Engineer: How does a nanobody grip a site that mixes greasy leucines with polar glutamines, charged side chains and a loop's exposed backbone? The target is an EscE/YscE/SsaE family type III secretion system needle protein co-chaperone from Gammaproteobacteria.

Target sequence: MLARLTELERTLRRDTDGVVRDNLMKQLKKGETEIMQQLRQIESEQLPLQGLLLLQACQQSMLVITTLWQRYHPVQENP

Starting nanobody: QVQLVESGGGLVQAGGSLRLSCAASGRRADSYSRAWFRRAPGKEREFVAAIQAIGGNTYYTDSVKGRFTISRDHAKNTVSLQMNSLRPEDTAVYYCAAGLSTSSDEEEYDSWGQGTRVTVSA

Predicted complex (target, then binder):
């Protein structure tokens, strides 16, 4: 076990009801939507690399949050 | 604006292989992530695999991991799905999709192809 954990990891471990997970996901989803809308309105043949990288960072952050939350709160399976 | 054309479908025996292709044309074809979805008879369309536009990270649904490989040819704006060790449950119409996401949610994708049929016989 690590001698210390990041604040995000501690927060998600304590988040047994998924309330913090849901709030973080809602904020990231809002940011993702705003970035996508801006990118879709650009007229150029190619989308700007910086905008695409920001979008991907937002999407990867959502994946990290859901993956860590599930790691700390595994779903029980019944036969 | 992005137009997608799938090809490579057909009839194959279980255990066989097929390679699907999705050619893209139009505005911003290089900037979009690509995905494959499939719809089996009587079922809803489901996510199969996706590849990011930047960096090329790939994602797969669990039932195809280790058997299917998604890849991208940037020079031709073509994404391929190499399908190995095919099973009868892989029988479906396969659709190529393009969007700003590699999500398993089909509603996140902006453009769709018409589909190519894959039939895997026992």
């Amino acid at each position: 076990m690590l001698a210390r954990l990041t604040e995000l990891e501690r927060t998600l471990r304590r988040d047994t009801d998924g309330v913090v997970r849901d709030n973080l996901m809602k904020q990231l989803k809002k940011g993702e939507t705003e970035i996508m809308q801006q990118l879709r309105q650009i007229e150029s043949e190619q989308l700007p690399l910086q905008g695409l990288l920001l979008l991907q960072a937002c999407q990867q952050s959502m994946l990290v949050i859901t993956t860590l939350w599930q790691r700390y709160h595994p779903v029980q399976e019944n036969p | 604006q992005v137009q997608l054309v799938e090809s490579g479908g057909g009839l194959v025996q279980a255990g066989g292989s097929l390679r699907l292709s999705c050619a893209a044309s139009g505005r911003r074809a290089d900037s979009y992530s690509r995905a494959w979805f499939r719809r089996a008879p009587g079922k809803e369309r489901e996510f199969v695999a996706a590849i990011q536009a930047i960096g090329g990270n790939t994602y797969y649904t669990d039932s195809v991991k280790g058997r299917f490989t998604i890849s991208r040819d940037h020079a031709k704006n073509t994404v391929s799905l190499q399908m190995n060790s095919l099973r009868p449950e892989d029988t479906a119409v396969y659709y190529c999709a393009a969007g700003l996401s590699t999500s398993s949610d089909e509603e996140e994708y902006d453009s769709w192809g018409q589909g190519t049929r894959v039939t895997v016989s026992a």

Analyst: Every structure and binding effect here is inferred by computation, not measured. Numbering is sequential along each chain, with no antibody scheme.

Initially, the binder's CDR1 meets the target loop from Ile42 to Leu47, while CDR2 lies along the helix bearing Gln56 and Gln60. In CDR3, Leu100 offers a hydrophobic contact, and Glu108 and Asp110 form salt bridges with target Lys29 and Arg40.

Engineer: What does R28F+L100Y do in the first round?

Analyst: It is predicted to bind far worse, so the start remains the running best. Binder Arg28 originally hydrogen-bonds to the target loop's backbone, and Leu100 rests against target Met36, Arg40 and Leu55. Phenylalanine cannot make arginine's side-chain bonds, and tyrosine may be too bulky, but the variant has no reliable placement to confirm either idea.

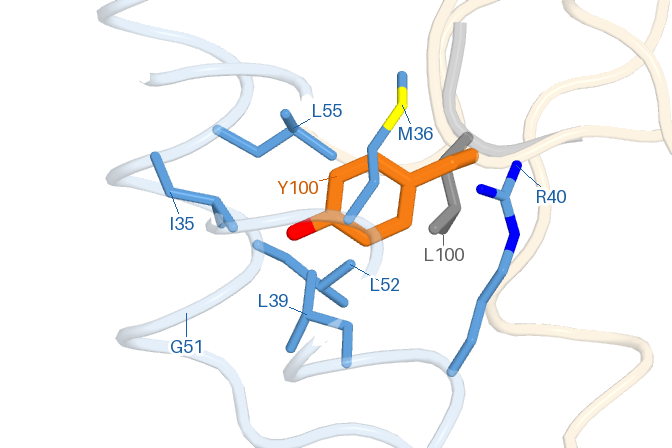
L100Y is laid onto the earlier pose near target Met36, Leu39 and Leu55, with the old side chain gray, the new one orange and target residues blue. Dashes in these pictures mark polar contacts in a single prediction; the description keeps to bonds found in a majority of the models.

Engineer: And Q52T+G55T, in CDR2?

Analyst: Predicted binding is much stronger, and this becomes the running best. Binder Gln52 only grazed the target and Gly55 had no lasting contact. Now Thr52 sits against target Gln56, while Thr55 hydrogen-bonds to it through both backbone and side chain. Binder Asn57 and Tyr59 gain contacts with target Gln60, though CDR1 gives up some hydrogen bonds. Compact threonines plausibly suit this glutamine-rich helix, but neither mutation can be credited alone.

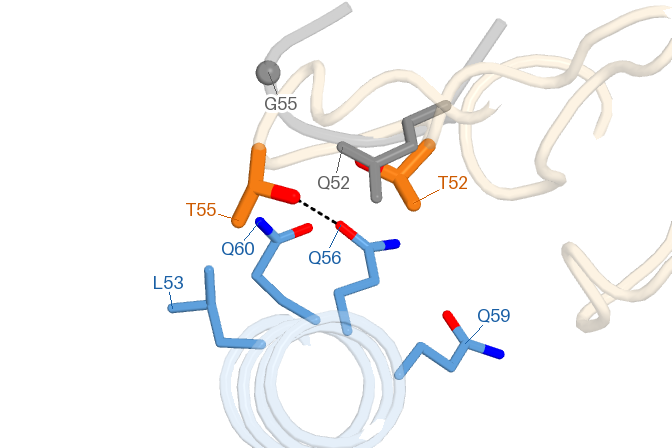
Q52T+G55T is shown with target Leu53, Gln56, Gln59 and Gln60.

Engineer: With those threonines in place, what about D30I+D110E?

Analyst: The pair is predicted to impair binding severely and is dropped. Binder Asp30 has no stable partner, whereas Asp110 pairs with target Arg40. Glutamate keeps the charge but reaches farther, which might spoil that pairing. The new contacts are too uncertain to tell.

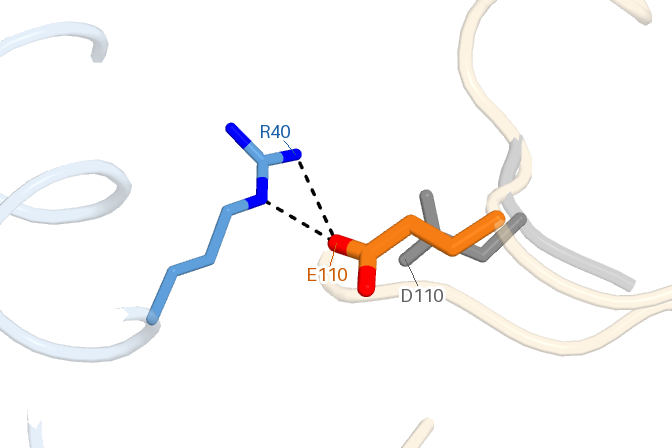
D110E appears beside target Arg40.

Engineer: How does R28K+S101D fare?

Analyst: It is far less likely to bind, by the model, and is set aside. Lysine lacks the branched guanidinium with which binder Arg28 can bridge the backbone of target Ile42 and Ser44. Aspartate adds charge where binder Ser101 skims target Met36. Either could hurt, though no dependable complex emerges.

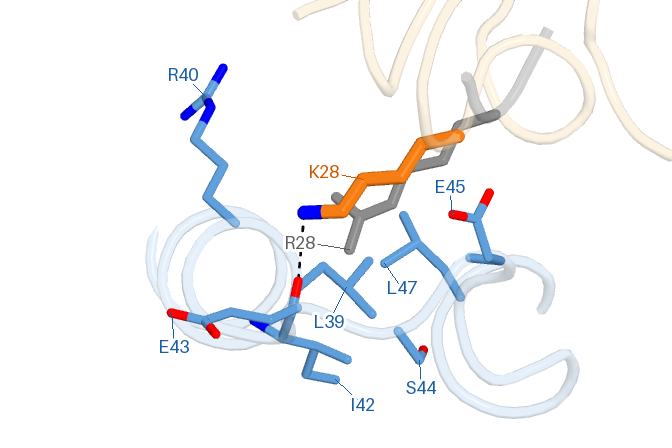
R28K is drawn with target Ile42, Ser44, Glu45 and Leu47.

Engineer: What comes of S31Q+S104P?

Analyst: This is predicted to bind better, and both mutations join the running best. Binder Ser31 made only glancing contact. The longer Gln31 lies against target Gln46, Leu47 and Leu52 and hydrogen-bonds to the Leu47 backbone. Binder Arg28 gains a bond to the backbone of target Glu45, while Arg27 loses a salt bridge to that residue. Position 104 makes no persistent contact either way, so glutamine seems the likelier cause, although proline could help by stiffening CDR3.

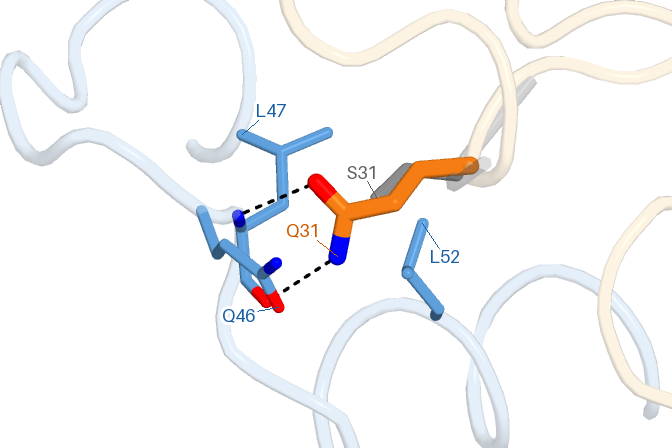
S31Q is shown with target Gln46, Leu47 and Leu52.

Engineer: What about I54P+L100W?

Analyst: Predicted binding is much weaker, so neither stays. Binder Ile54 nestles among target Leu49, Leu52 and Leu53, and binder Leu100 against target Met36, Leu39 and Leu55. Proline constrains the backbone and tryptophan needs much more room, so both hydrophobic contacts may suffer. The variant cannot be placed with confidence.

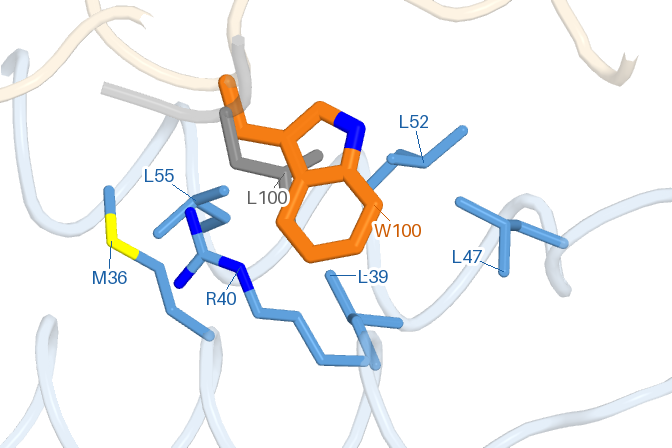
L100W appears among target Met36, Leu39, Arg40 and Leu55.

Engineer: And Q31S+T52G?

Analyst: That design is predicted to bind far worse and is discarded. Its geometry is unresolved, but shortening these side chains presumably sacrifices binder Gln31's reach to the target loop and Thr52's contact with target Gln56. Glycine may also loosen CDR2.

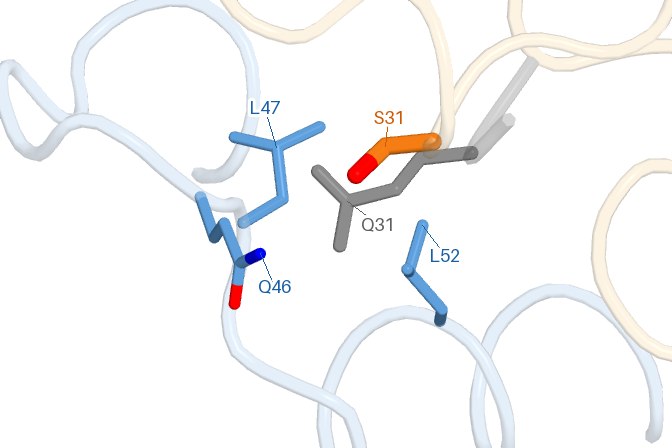
Q31S is drawn beside target Gln46, Leu47 and Leu52.

Engineer: In CDR3, what does T102Y+E108A do?

Analyst: It is predicted to impair binding greatly, leaving the running best unchanged. Alanine would relieve binder Glu108's closeness to the like-charged target Glu32, but also remove its salt bridge with target Lys29. Tyrosine adds bulk where binder Thr102 just brushes target Gln59. Without a trustworthy pose, the cause stays open.

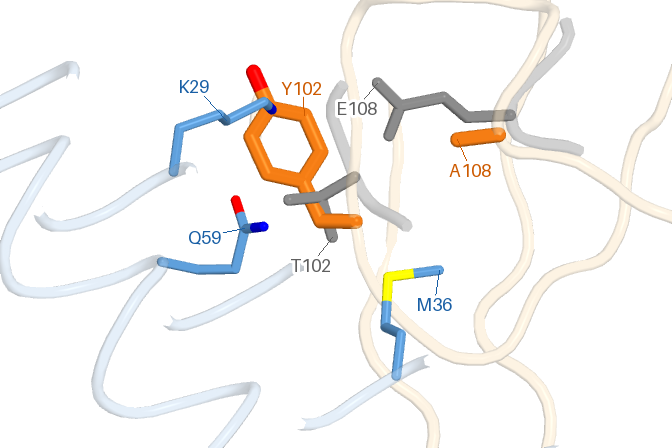
T102Y+E108A is shown with target Lys29, Met36 and Gln59.

Engineer: How about R27K+T52L?

Analyst: By the model, it is much less likely to bind, so it is dropped. Binder Arg27 hydrogen-bonds to the backbone of target Glu43 and Ser44, whereas lysine reaches only Glu43. The binder's new Leu52 still touches target Gln56, but binder Tyr59 loses its bond to the target Gln60 backbone, and Leu100 leaves target Leu55. The larger side chain may shift how the nanobody sits.

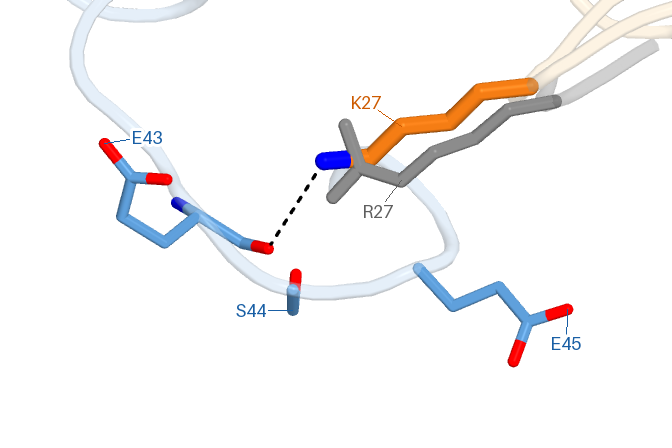
R27K appears beside target Glu43, Ser44 and Glu45.

Engineer: What happens with Q31A+T52I?

Analyst: Predicted binding is far weaker, and neither is kept. Alanine cannot reproduce binder Gln31's hydrogen bond to target Leu47. Isoleucine is branched like threonine but puts hydrocarbon in place of its hydroxyl near target Gln56. These are only possible costs, since the variant finds no convincing position.

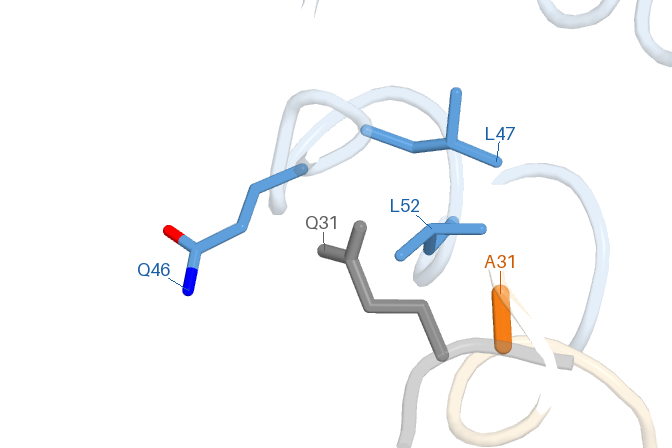
Q31A is drawn with target Gln46, Leu47 and Leu52.

Engineer: And the round with T55V+S101M?

Analyst: It is predicted to bind much worse and is set aside. Binder Met101 settles against target Glu32, Met36, Leu55 and Gln59, where serine made little contact. But Val55 only leans on target Gln56, without threonine's hydrogen bonds. Binder Ile54 also lets go of that glutamine, and Asn57 loses a bond to target Gln60. The gains, including a backbone bond from binder Ala53 to target Gln56, apparently do not compensate.

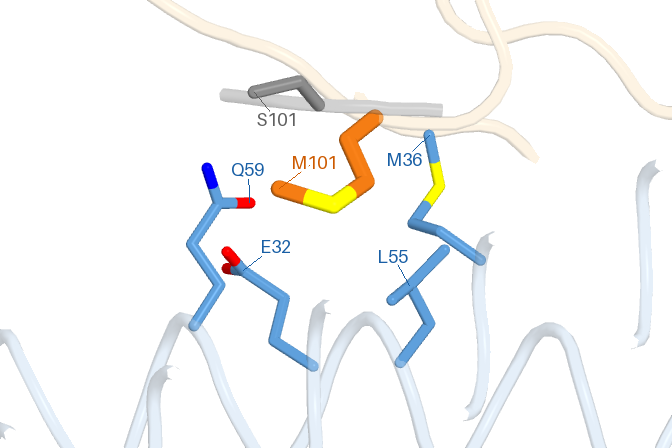
S101M is shown among target Glu32, Met36, Leu55 and Gln59.

Engineer: What does T52N+T102Q give?

Analyst: Much weaker predicted binding, so both threonines stay. Each new amide hydrogen-bonds to target Gln56, replacing binder Thr52's packing there and Thr102's light touch on target Gln59. Yet binder Ile54 loses its backbone bond and packing with that same Gln56, and Arg28 loses its bond to target Glu45. New partners may simply displace a better arrangement.

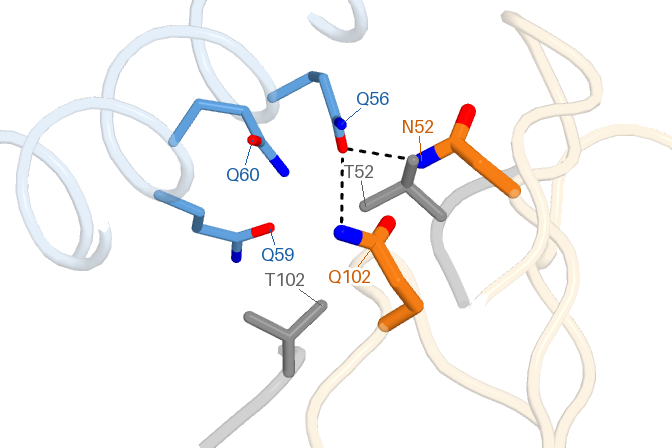
T52N+T102Q appears with target Gln56, Gln59 and Gln60.

Engineer: What about R28S+D110Y?

Analyst: The model makes this far less likely to bind, and it is discarded. Serine is probably too short to span the target backbone at Ile42, Ser44 and Glu45 as binder Arg28 does. Tyrosine lacks the charge that pairs binder Asp110 with target Arg40. No credible new contacts can be assigned.

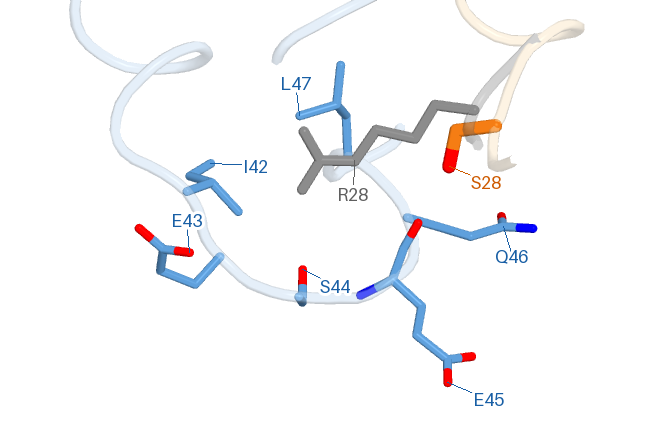
R28S is laid onto the earlier pose beside the target loop from Ile42 to Leu47.

Engineer: How does T58V+Y59H compare?

Analyst: It is predicted to bind worse, so the running best holds. Binder Tyr59 lies against target Gln59 and Leu63 and hydrogen-bonds to Gln60. Histidine keeps only the Leu63 contact, probably because it lacks the reach of tyrosine's hydroxyl. Binder Val58 also loses threonine's faint touch on target Leu63.

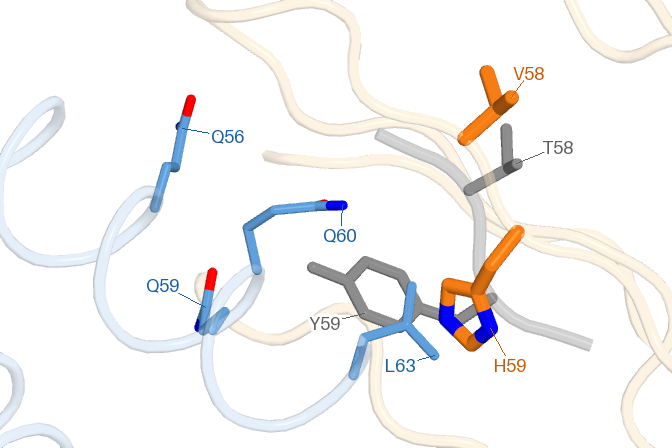
T58V+Y59H is drawn with target Gln59, Gln60 and Leu63.

Engineer: And T55S+D110Q?

Analyst: These are predicted to impair binding substantially and are not kept. Binder Ser55 preserves threonine's hydrogen bonds to target Gln56, although neighbouring Ile54 loses its backbone bond there. The binder's neutral Gln110 scarcely reaches target Arg40. The missing salt bridge is a likely cost, but threonine's methyl may also matter.

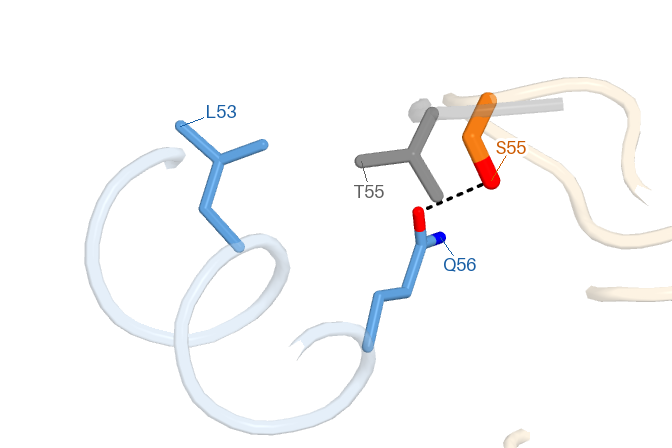
T55S appears beside target Leu53 and Gln56.

Engineer: What follows from A53L+I54R?

Analyst: Predicted binding is far weaker, and the pair is dropped. Binder Arg54 still touches target Leu53 and Gln56 but loses isoleucine's backbone bond and its contacts with target Leu49 and Leu52. The leucine replacing binder Ala53 finds no stable partner, and binder Thr52 and Thr55 disengage from target Gln56. A charged side chain probably suits this leucine patch poorly.

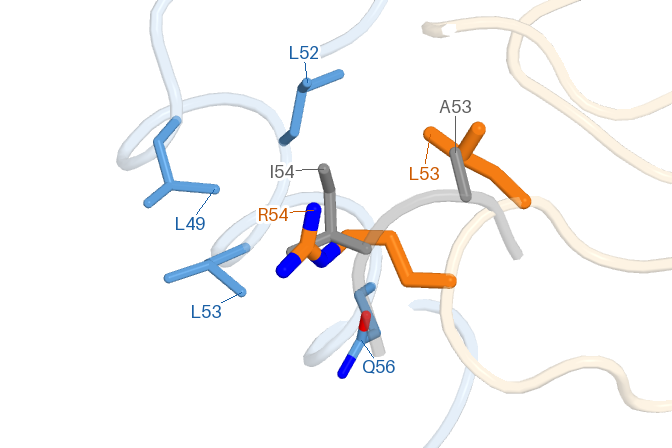
A53L+I54R is shown with target Leu49, Leu52, Leu53 and Gln56.

Engineer: How about Y32I+L100E?

Analyst: That variant is predicted to bind much worse and is set aside. Binder Tyr32 only skims target Leu47, though it might support CDR1's shape. Glutamate would put a charge where binder Leu100 meets target Met36, Leu39 and Leu55. Burying charge is usually costly, but the pose is too uncertain to establish that here.

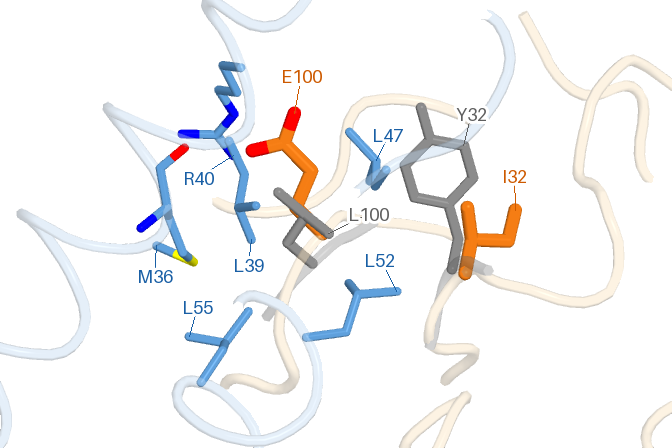
Y32I+L100E is laid onto the earlier pose near target Met36, Leu39, Leu47 and Leu55.

Engineer: And Q31Y+Y59T?

Analyst: It is much less likely to bind, by the model, and neither mutation carries forward. A rigid ring may fit the target loop less well than binder Gln31, while threonine probably cannot reach target Gln60 as binder Tyr59 does. No reliable arrangement is available to check this.

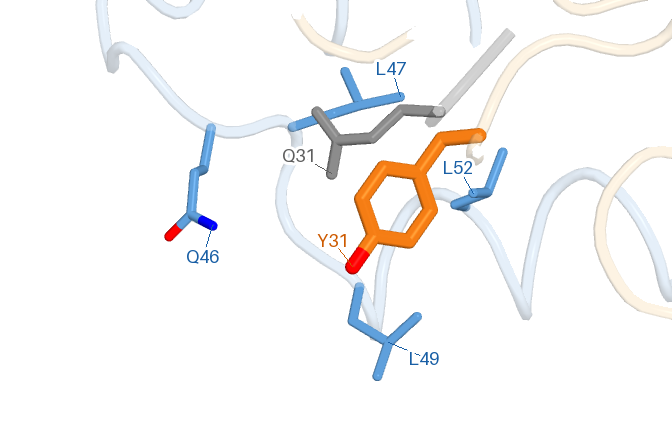
Q31Y is drawn with target Gln46, Leu47, Leu49 and Leu52.

Engineer: Which design is best overall?

Analyst: The one carrying S31Q+Q52T+G55T+S104P. It is predicted to bind far better than the start, with moderate confidence in its interface.

Final sequence: QVQLVESGGGLVQAGGSLRLSCAASGRRADQYSRAWFRRAPGKEREFVAAITAITGNTYYTDSVKGRFTISRDHAKNTVSLQMNSLRPEDTAVYYCAAGLSTSPDEEEYDSWGQGTRVTVSA

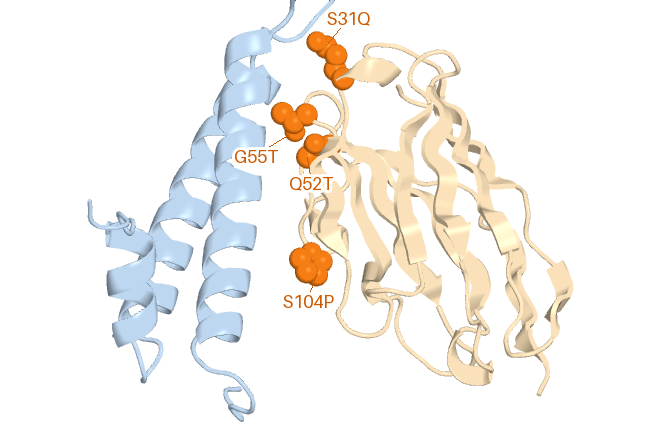
The whole final complex shows the target in pale blue and the binder in pale orange, with the S31Q+Q52T+G55T+S104P side chains as orange spheres.

Engineer: What does this target want from a binder?

Analyst: Mutations come in pairs here, so individual preferences are inferences. Against the target loop, the predictions favor long hydrogen-bond donors: binder Arg27, Arg28 and Gln31. Around target Gln56 they favor compact threonines at binder positions 52 and 55, with Tyr59 reaching target Gln60. The hydrophobic patches suit the binder's medium-sized aliphatic Ile54 and Leu100, while its acidic Glu108 and Asp110 answer target Lys29 and Arg40.

The predictions argue against charge or large rings in those hydrophobic patches, shortening the loop-binding side chains, and neutralizing the acids. They also disfavor extra contacts that come at the expense of CDR2's hold on target Gln56.